# Fitting a nanobody to a bacterial DUF736 protein

The target, a bacterial DUF736 domain-containing protein, offers a site where acidic side chains lie among an arginine, exposed backbone and small hydrophobic patches. Covering such a surface strips water from polar groups, so a binder has to supply new partners for them while also fitting the nonpolar parts. Every structure and binding change described here comes from a computer prediction, with nothing measured at the bench.

Target sequence: MANIGTFTAQNNGFTGTVRTLTLNVKARFIPCDKSSEHAPDFRIQTLGGYDIGAAWQKISQAERPYLSVTLDDPSFPATLYARLIEEENGKHQLIWSRSKPSA

Starting nanobody: EVQLVESGGGVVQPGGSLRLSCAASGFTISKFFLYWYRQAAGIERELIASISISGSTYYVDSVKGRFTISRDNSENTMYLQMNSLRAEDTGLYYCTARDYPSIYDFNYIISYWGQGTLVTVSS

Structure prediction before any mutation:
Amino acid sequence: MANIGTFTAQNNGFTGTVRTLTLNVKARFIPCDKSSEHAPDFRIQTLGGYDIGAAWQKISQAERPYLSVTLDDPSFPATLYARLIEEENGKHQLIWSRSKPSA
Amino acid sequence: EVQLVESGGGVVQPGGSLRLSCAASGFTISKFFLYWYRQAAGIERELIASISISGSTYYVDSVKGRFTISRDNSENTMYLQMNSLRAEDTGLYYCTARDYPSIYDFNYIISYWGQGTLVTVSS
Repeated sequence: MANIGTFTAQNNGFTGTVRTLTLNVKARFIPCDKSSEHAPDFRIQTLGGYDIGAAWQKISQAERPYLSVTLDDPSFPATLYARLIEEENGKHQLIWSRSKPSA
Repeated sequence: EVQLVESGGGVVQPGGSLRLSCAASGFTISKFFLYWYRQAAGIERELIASISISGSTYYVDSVKGRFTISRDNSENTMYLQMNSLRAEDTGLYYCTARDYPSIYDFNYIISYWGQGTLVTVSS
């Protein structure tokens, strides 16, 4: 697992940066109108409005709230799976994992 | 002494409303995740709602749209507004405050529990 970003709550969503060896982009989590149970709670866009991913509100086995995050782009060799996790002071950390996290 | 005390439970008819309170003493709730649990007779205690440090909320499907969790850090108190109550909402309601010290170890938790307040929904 690795920390690939730090986000701050803004406008009923989040704003921050995704940073890996090949990525360094500012991004926003934008609330979605949830039309079905499978629909995401957020779209994830770069600042220019390019869609890069989605997020779903979840709760862990230890009953910790988090967002389940997918990031994907034609330039990626595979979908990036991450969790957006709230820390103290309202900062949110984007924690990447190699495998898709279970619920 | 650390303490959480629930109040506001009672007997209500179906379709009615109740507002539960959870008052903390001996610590400040401002840095804690806050939770409401419900325990019906013969069933394990279940999480029904949570509110994060920054105020983000989560609800189980059975209470979405009917229950609203909120926090007031200045009064050191959490609330649960319960509307459109049903018979299956009958149970003992507990509040909980939790600290999660690690973002990498999701199982490491510190929890404080209240004693519970009874809600009875009957005609």

Residues are numbered sequentially along each chain, without an antibody numbering scheme. Each candidate makes one swap in the current lead, the best nanobody so far.

## Around the target's Glu63 and Glu86

The first candidate changes tyrosine 100 to tryptophan in CDR3, the nanobody's third binding loop. The tyrosine hydrogen-bonds to the backbone of the target's Ala62 and Glu63 and rests against its Arg64. Predicted binding is about the same, and the starting design remains the current lead. Trp100 lies against all three target residues without the hydrogen bonds, while the nanobody's Leu47 loses contact with target Glu63. Packing by the larger ring may make up for what is lost.

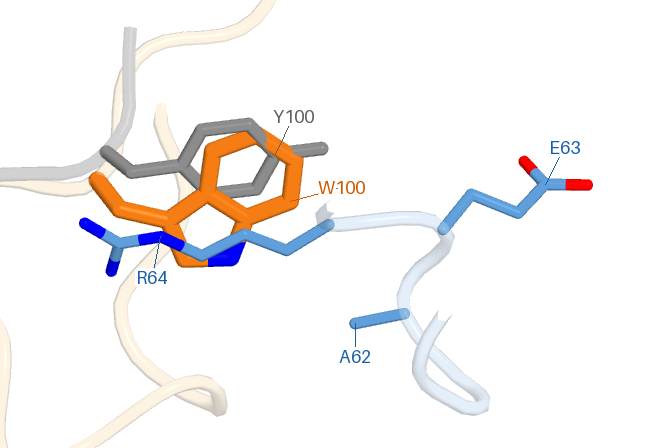
Tyrosine 100 to tryptophan, with the old side chain in gray, the new one in orange, and the target's Ala62, Glu63 and Arg64 in blue. Throughout, dashed lines are the polar contacts of just the one model drawn; the text counts only contacts that most of the models share.

In CDR2, the next swap is serine 52 to isoleucine, at a residue that hydrogen-bonds to the target's Glu86. This candidate is predicted to bind more weakly, and the model cannot place it reliably. Isoleucine has no hydroxyl to offer the carboxylate, and its branched side chain may also crowd it.

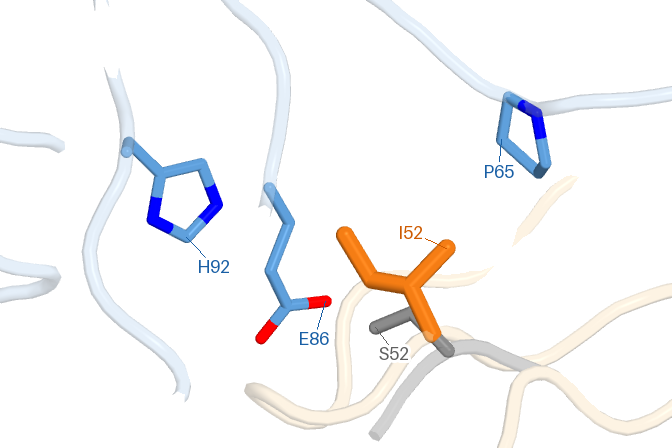
Serine 52 to isoleucine, with the target's Pro65, Glu86 and His92.

Changing tyrosine 100 to serine keeps a hydroxyl but removes the ring that lies on the target's Arg64. The candidate comes out behind in the prediction, with no dependable binding geometry. Serine is probably too short to reach the same backbone groups or to cover the surface that either aromatic residue covers.

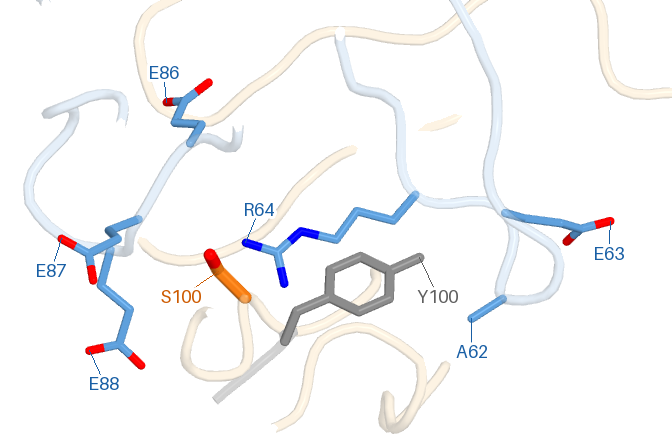
Tyrosine 100 to serine, with target residues including Ala62, Glu63 and Arg64.

In CDR1, phenylalanine 33 to serine replaces a ring that sits against the target's Pro65 and Glu86. The swap is predicted to weaken binding. No trustworthy pose shows what the serine does, but the loss of nonpolar contact with the proline is a plausible cause.

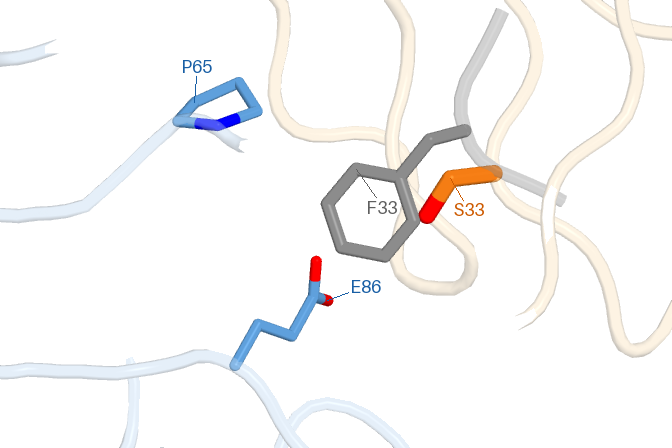
Phenylalanine 33 to serine, beside the target's Pro65 and Glu86.

Phenylalanine 33 to aspartate puts a charge where the ring meets those same two target residues. This candidate also falls behind in the prediction, and its placement is uncertain. A carboxylate would be a poor partner for the target's Pro65 and could be repelled by its Glu86.

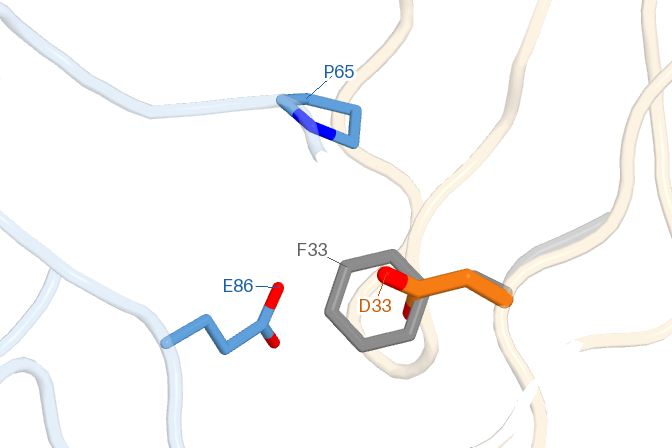
Phenylalanine 33 to aspartate, beside the target's Pro65 and Glu86.

Serine 50 to aspartate alters a CDR2 residue that only grazes the target's Pro65. Weaker binding is predicted, again without a reliable pose. The serine has little contact to lose, so the cost probably comes from the aspartate, whose charge would be partly shielded from water beside a nonpolar ring.

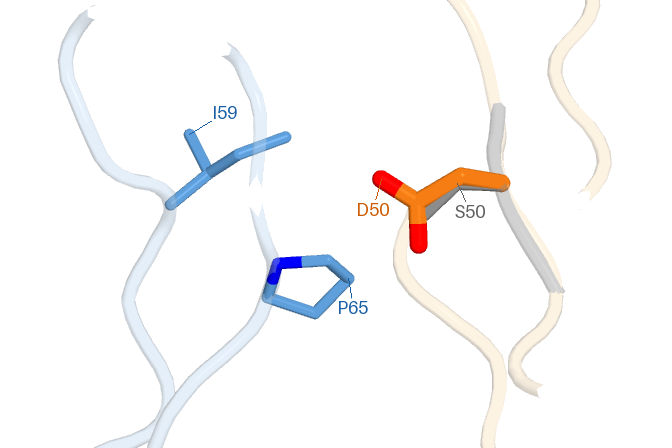
Serine 50 to aspartate, laid onto the current lead's pose near the target's Ile59 and Pro65.

Back in CDR3, tyrosine 100 to aspartate exchanges the residue that bonds to the backbone of target Ala62 and Glu63 for a short acid. The candidate is predicted to bind more weakly, so the starting design still leads. The model settles on no clear arrangement. As with serine, the missing ring may be responsible, and nearby target glutamates could add repulsion.

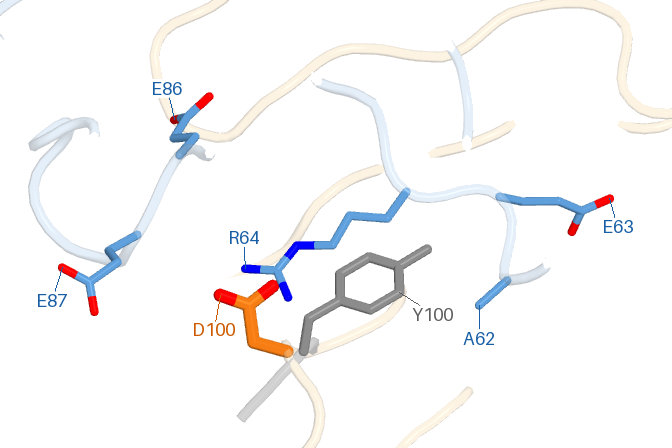
Tyrosine 100 to aspartate, laid onto the current lead's pose with the target's Ala62, Glu63, Arg64, Glu86 and Glu87.

## The flanks of CDR3 and neighboring CDR1

Aspartate 99 to arginine reverses the charge of a CDR3 residue that has no consistent contact with the target. This candidate comes out ahead in the prediction and becomes the current lead. Arg99 lies against the target's Glu88 and forms a salt bridge with it. That pairing appears to outweigh two losses elsewhere in the nanobody: Leu47 no longer touches target Glu63, and Arg98 gives up its hydrogen bond to the backbone of target Ala62.

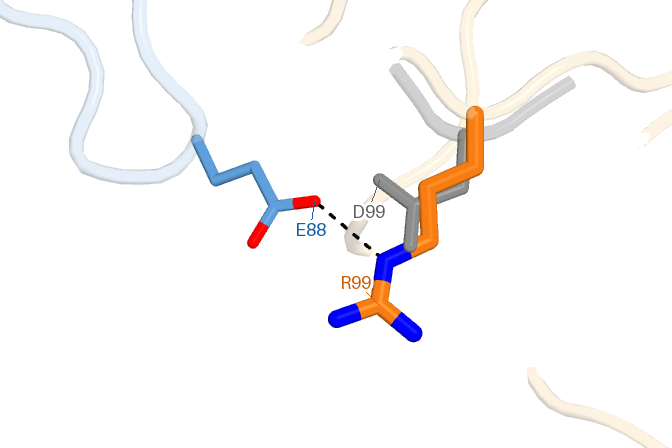
Aspartate 99 to arginine, with the target's Glu88.

Farther along CDR3, phenylalanine 106 to aspartate replaces a ring that contacts the target's Ser60, Arg64, Arg83 and Ile85. The candidate is predicted to bind far more tightly, and Asp106 is carried forward with Arg99. The aspartate rests only against target Ala62, which does not explain so large a gain. An acid may simply suit the neighborhood of two target arginines better than a bulky ring does.

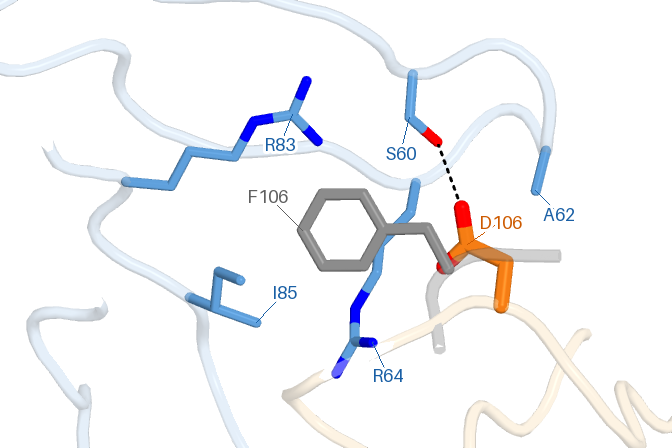
Phenylalanine 106 to aspartate, with the target's Ser60, Ala62, Arg64, Arg83 and Ile85.

Phenylalanine 33 to isoleucine puts a smaller, branched side chain where the CDR1 ring meets target Pro65 and Glu86. The swap is predicted to strengthen binding and joins the current lead. Ile33 keeps the proline contact, and the nanobody's Ile53 now settles against target Glu86. Together with the serine and aspartate results, this suggests that position 33 needs to be hydrophobic, and that less bulk there lets CDR2 fit more closely.

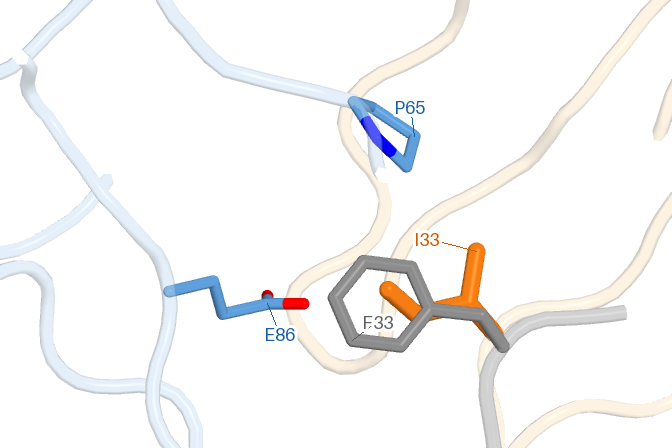
Phenylalanine 33 to isoleucine, beside the target's Pro65 and Glu86.

## Along the CDR3 loop

Tyrosine 100 to glutamine offers a flexible amide in place of the ring. In the current lead, the tyrosine hydrogen-bonds to the backbone of target Ala62, Glu63 and Arg64, and presses against the alanine and arginine. The candidate comes out far behind in the prediction.

Gln100 retains only a hydrogen bond to target Arg64. The nanobody's Arg98 and Asp106 lose packing contacts and its Ser102 loses a backbone hydrogen bond. New contacts from Ile33 to target Arg64 and from Tyr104 to target Asn3 do not compensate. Since only tryptophan matches tyrosine here, an aromatic ring probably both covers the target and braces the loop.

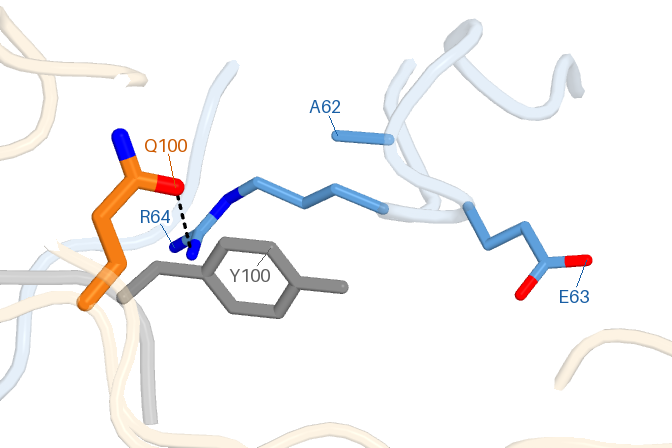
Tyrosine 100 to glutamine, with the target's Ala62, Glu63 and Arg64.

Aspartate 106 to asparagine keeps the shape of the side chain touching target Ala62 while removing its charge. Predicted binding is far weaker, and no pose is credible enough to inspect. Because the two residues are so close in size, the comparison points to the negative charge as the useful feature, perhaps through attraction to the target's Arg64.

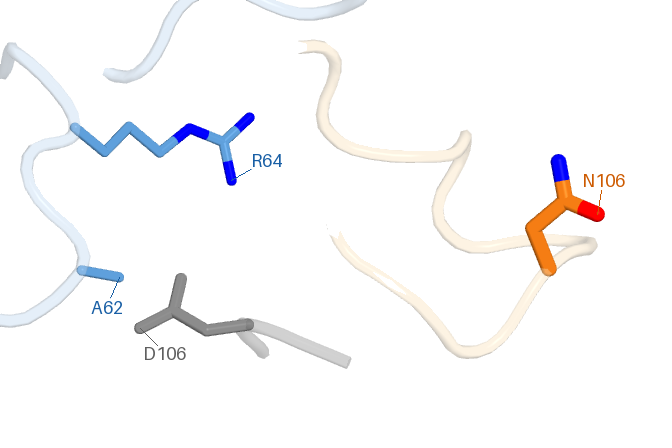
Aspartate 106 to asparagine, laid onto the current lead's pose near the target's Ala62 and Arg64.

Arginine 99 to aspartate restores the starting residue at the position now paired with target Glu88. This candidate is predicted to bind far more weakly and cannot be positioned with confidence. The swap likely turns attraction into repulsion, and having Ile33 and Asp106 in place does not make the arginine dispensable.

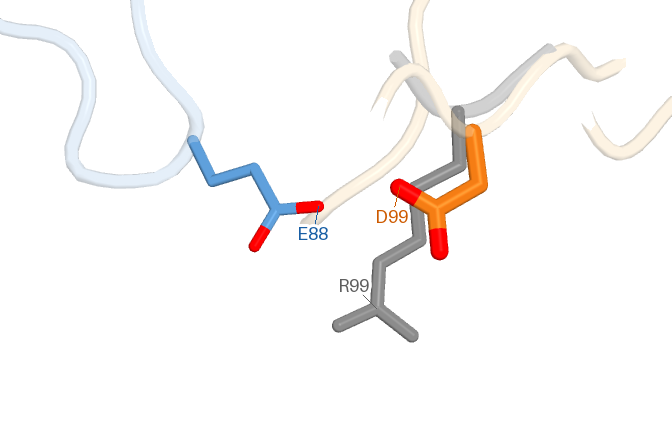
Arginine 99 to aspartate, laid onto the current lead's pose near the target's Glu88.

Serine 102 to glutamine lengthens a residue whose backbone hydrogen-bonds to the target's Arg64. The prediction puts it far behind the current lead. Gln102 finds no lasting partner, and the nanobody shifts on the target. Even a backbone contact can depend on the side chain, and the small serine may be what allows the loop to take its bound shape.

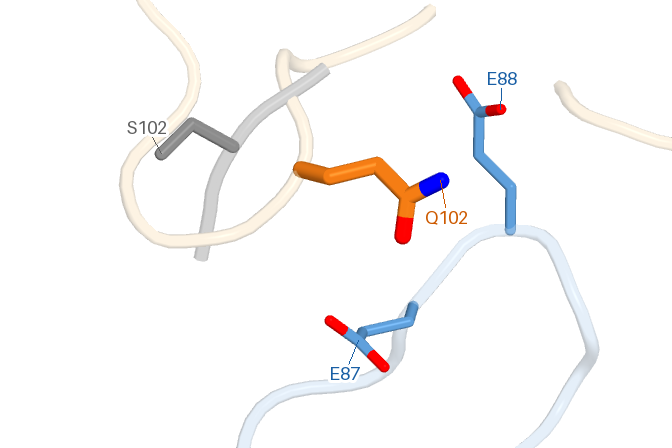
Serine 102 to glutamine, with the target's Glu87 and Glu88.

Tyrosine 104 to leucine trims a side chain that leans on the target's Met1 and Ile95. The candidate comes out about level in the prediction, so the current lead keeps its tyrosine. Leu104 only brushes those two residues, which suggests that close packing here contributes little.

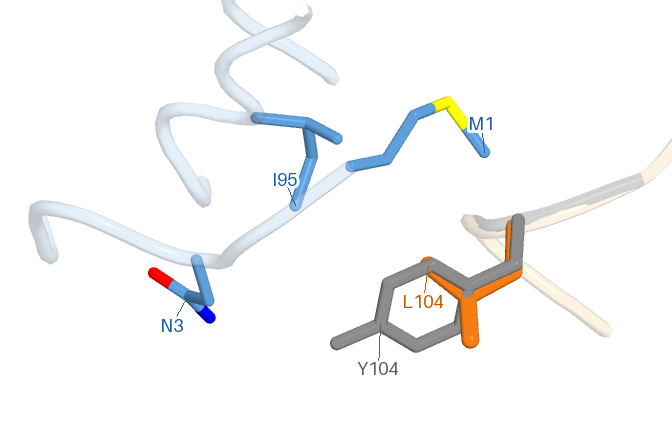
Tyrosine 104 to leucine, with the target's Met1, Asn3 and Ile95.

## CDR2 beside the target's Pro65

Serine 50 to isoleucine enlarges the CDR2 residue that just reaches the target's Pro65. The candidate is predicted to bind more tightly and becomes the current lead. Ile50 fits against both Ile59 and Pro65 of the target. Elsewhere in the nanobody, Tyr35 gains packing with target Glu63 and Tyr58 with target Pro65, while Tyr100 loses its hydrogen bond to the backbone of target Arg64. Isoleucine probably fills a nonpolar gap, which would also account for aspartate faring poorly here.

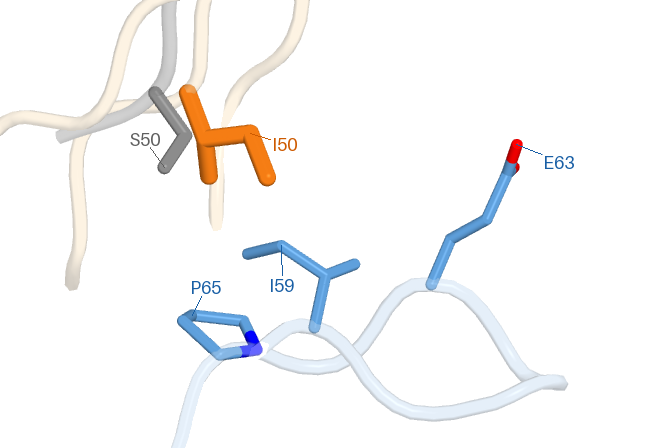
Serine 50 to isoleucine, with the target's Ile59, Glu63 and Pro65.

## The interface as a whole

The best design overall combines Ile33, Ile50, Arg99 and Asp106. It is predicted to bind far more tightly than the start, and its interface is modelled with confidence. In this complex, Asp106 also forms a salt bridge with the target's Arg64, in keeping with the asparagine result.

Final nanobody: EVQLVESGGGVVQPGGSLRLSCAASGFTISKFILYWYRQAAGIERELIAIISISGSTYYVDSVKGRFTISRDNSENTMYLQMNSLRAEDTGLYYCTARRYPSIYDDNYIISYWGQGTLVTVSS

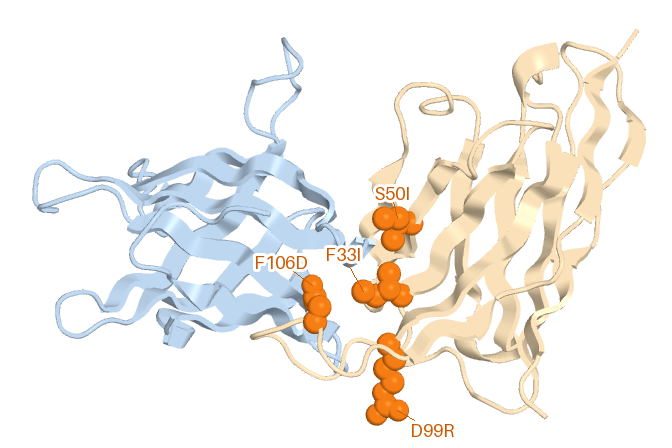
The whole final complex, with the target in pale blue, the nanobody in pale orange and the side chains that differ from the start as orange spheres.

The predictions favor a binder that answers this target's charges locally, with Arg98 facing target Glu63, Arg99 facing target Glu88 and Asp106 facing target Arg64. They also favor an aromatic ring at position 100, branched hydrophobic residues at 33 and 50 over target Pro65, and small serines at 52 and 102. Other modelled contacts are untested by any swap: Tyr35 and Tyr37 hydrogen-bond to target Glu63, Ser54 bonds to target Glu86, and Ile103 covers the patch around target Ile85 and Ile95.

Position 104 accepts leucine as well as tyrosine. The predictions disfavor acids at 33, 50, 99 and 100, polar replacements for the rings at 33 and 100, added bulk at 52 and 102, and loss of the negative charge at 106.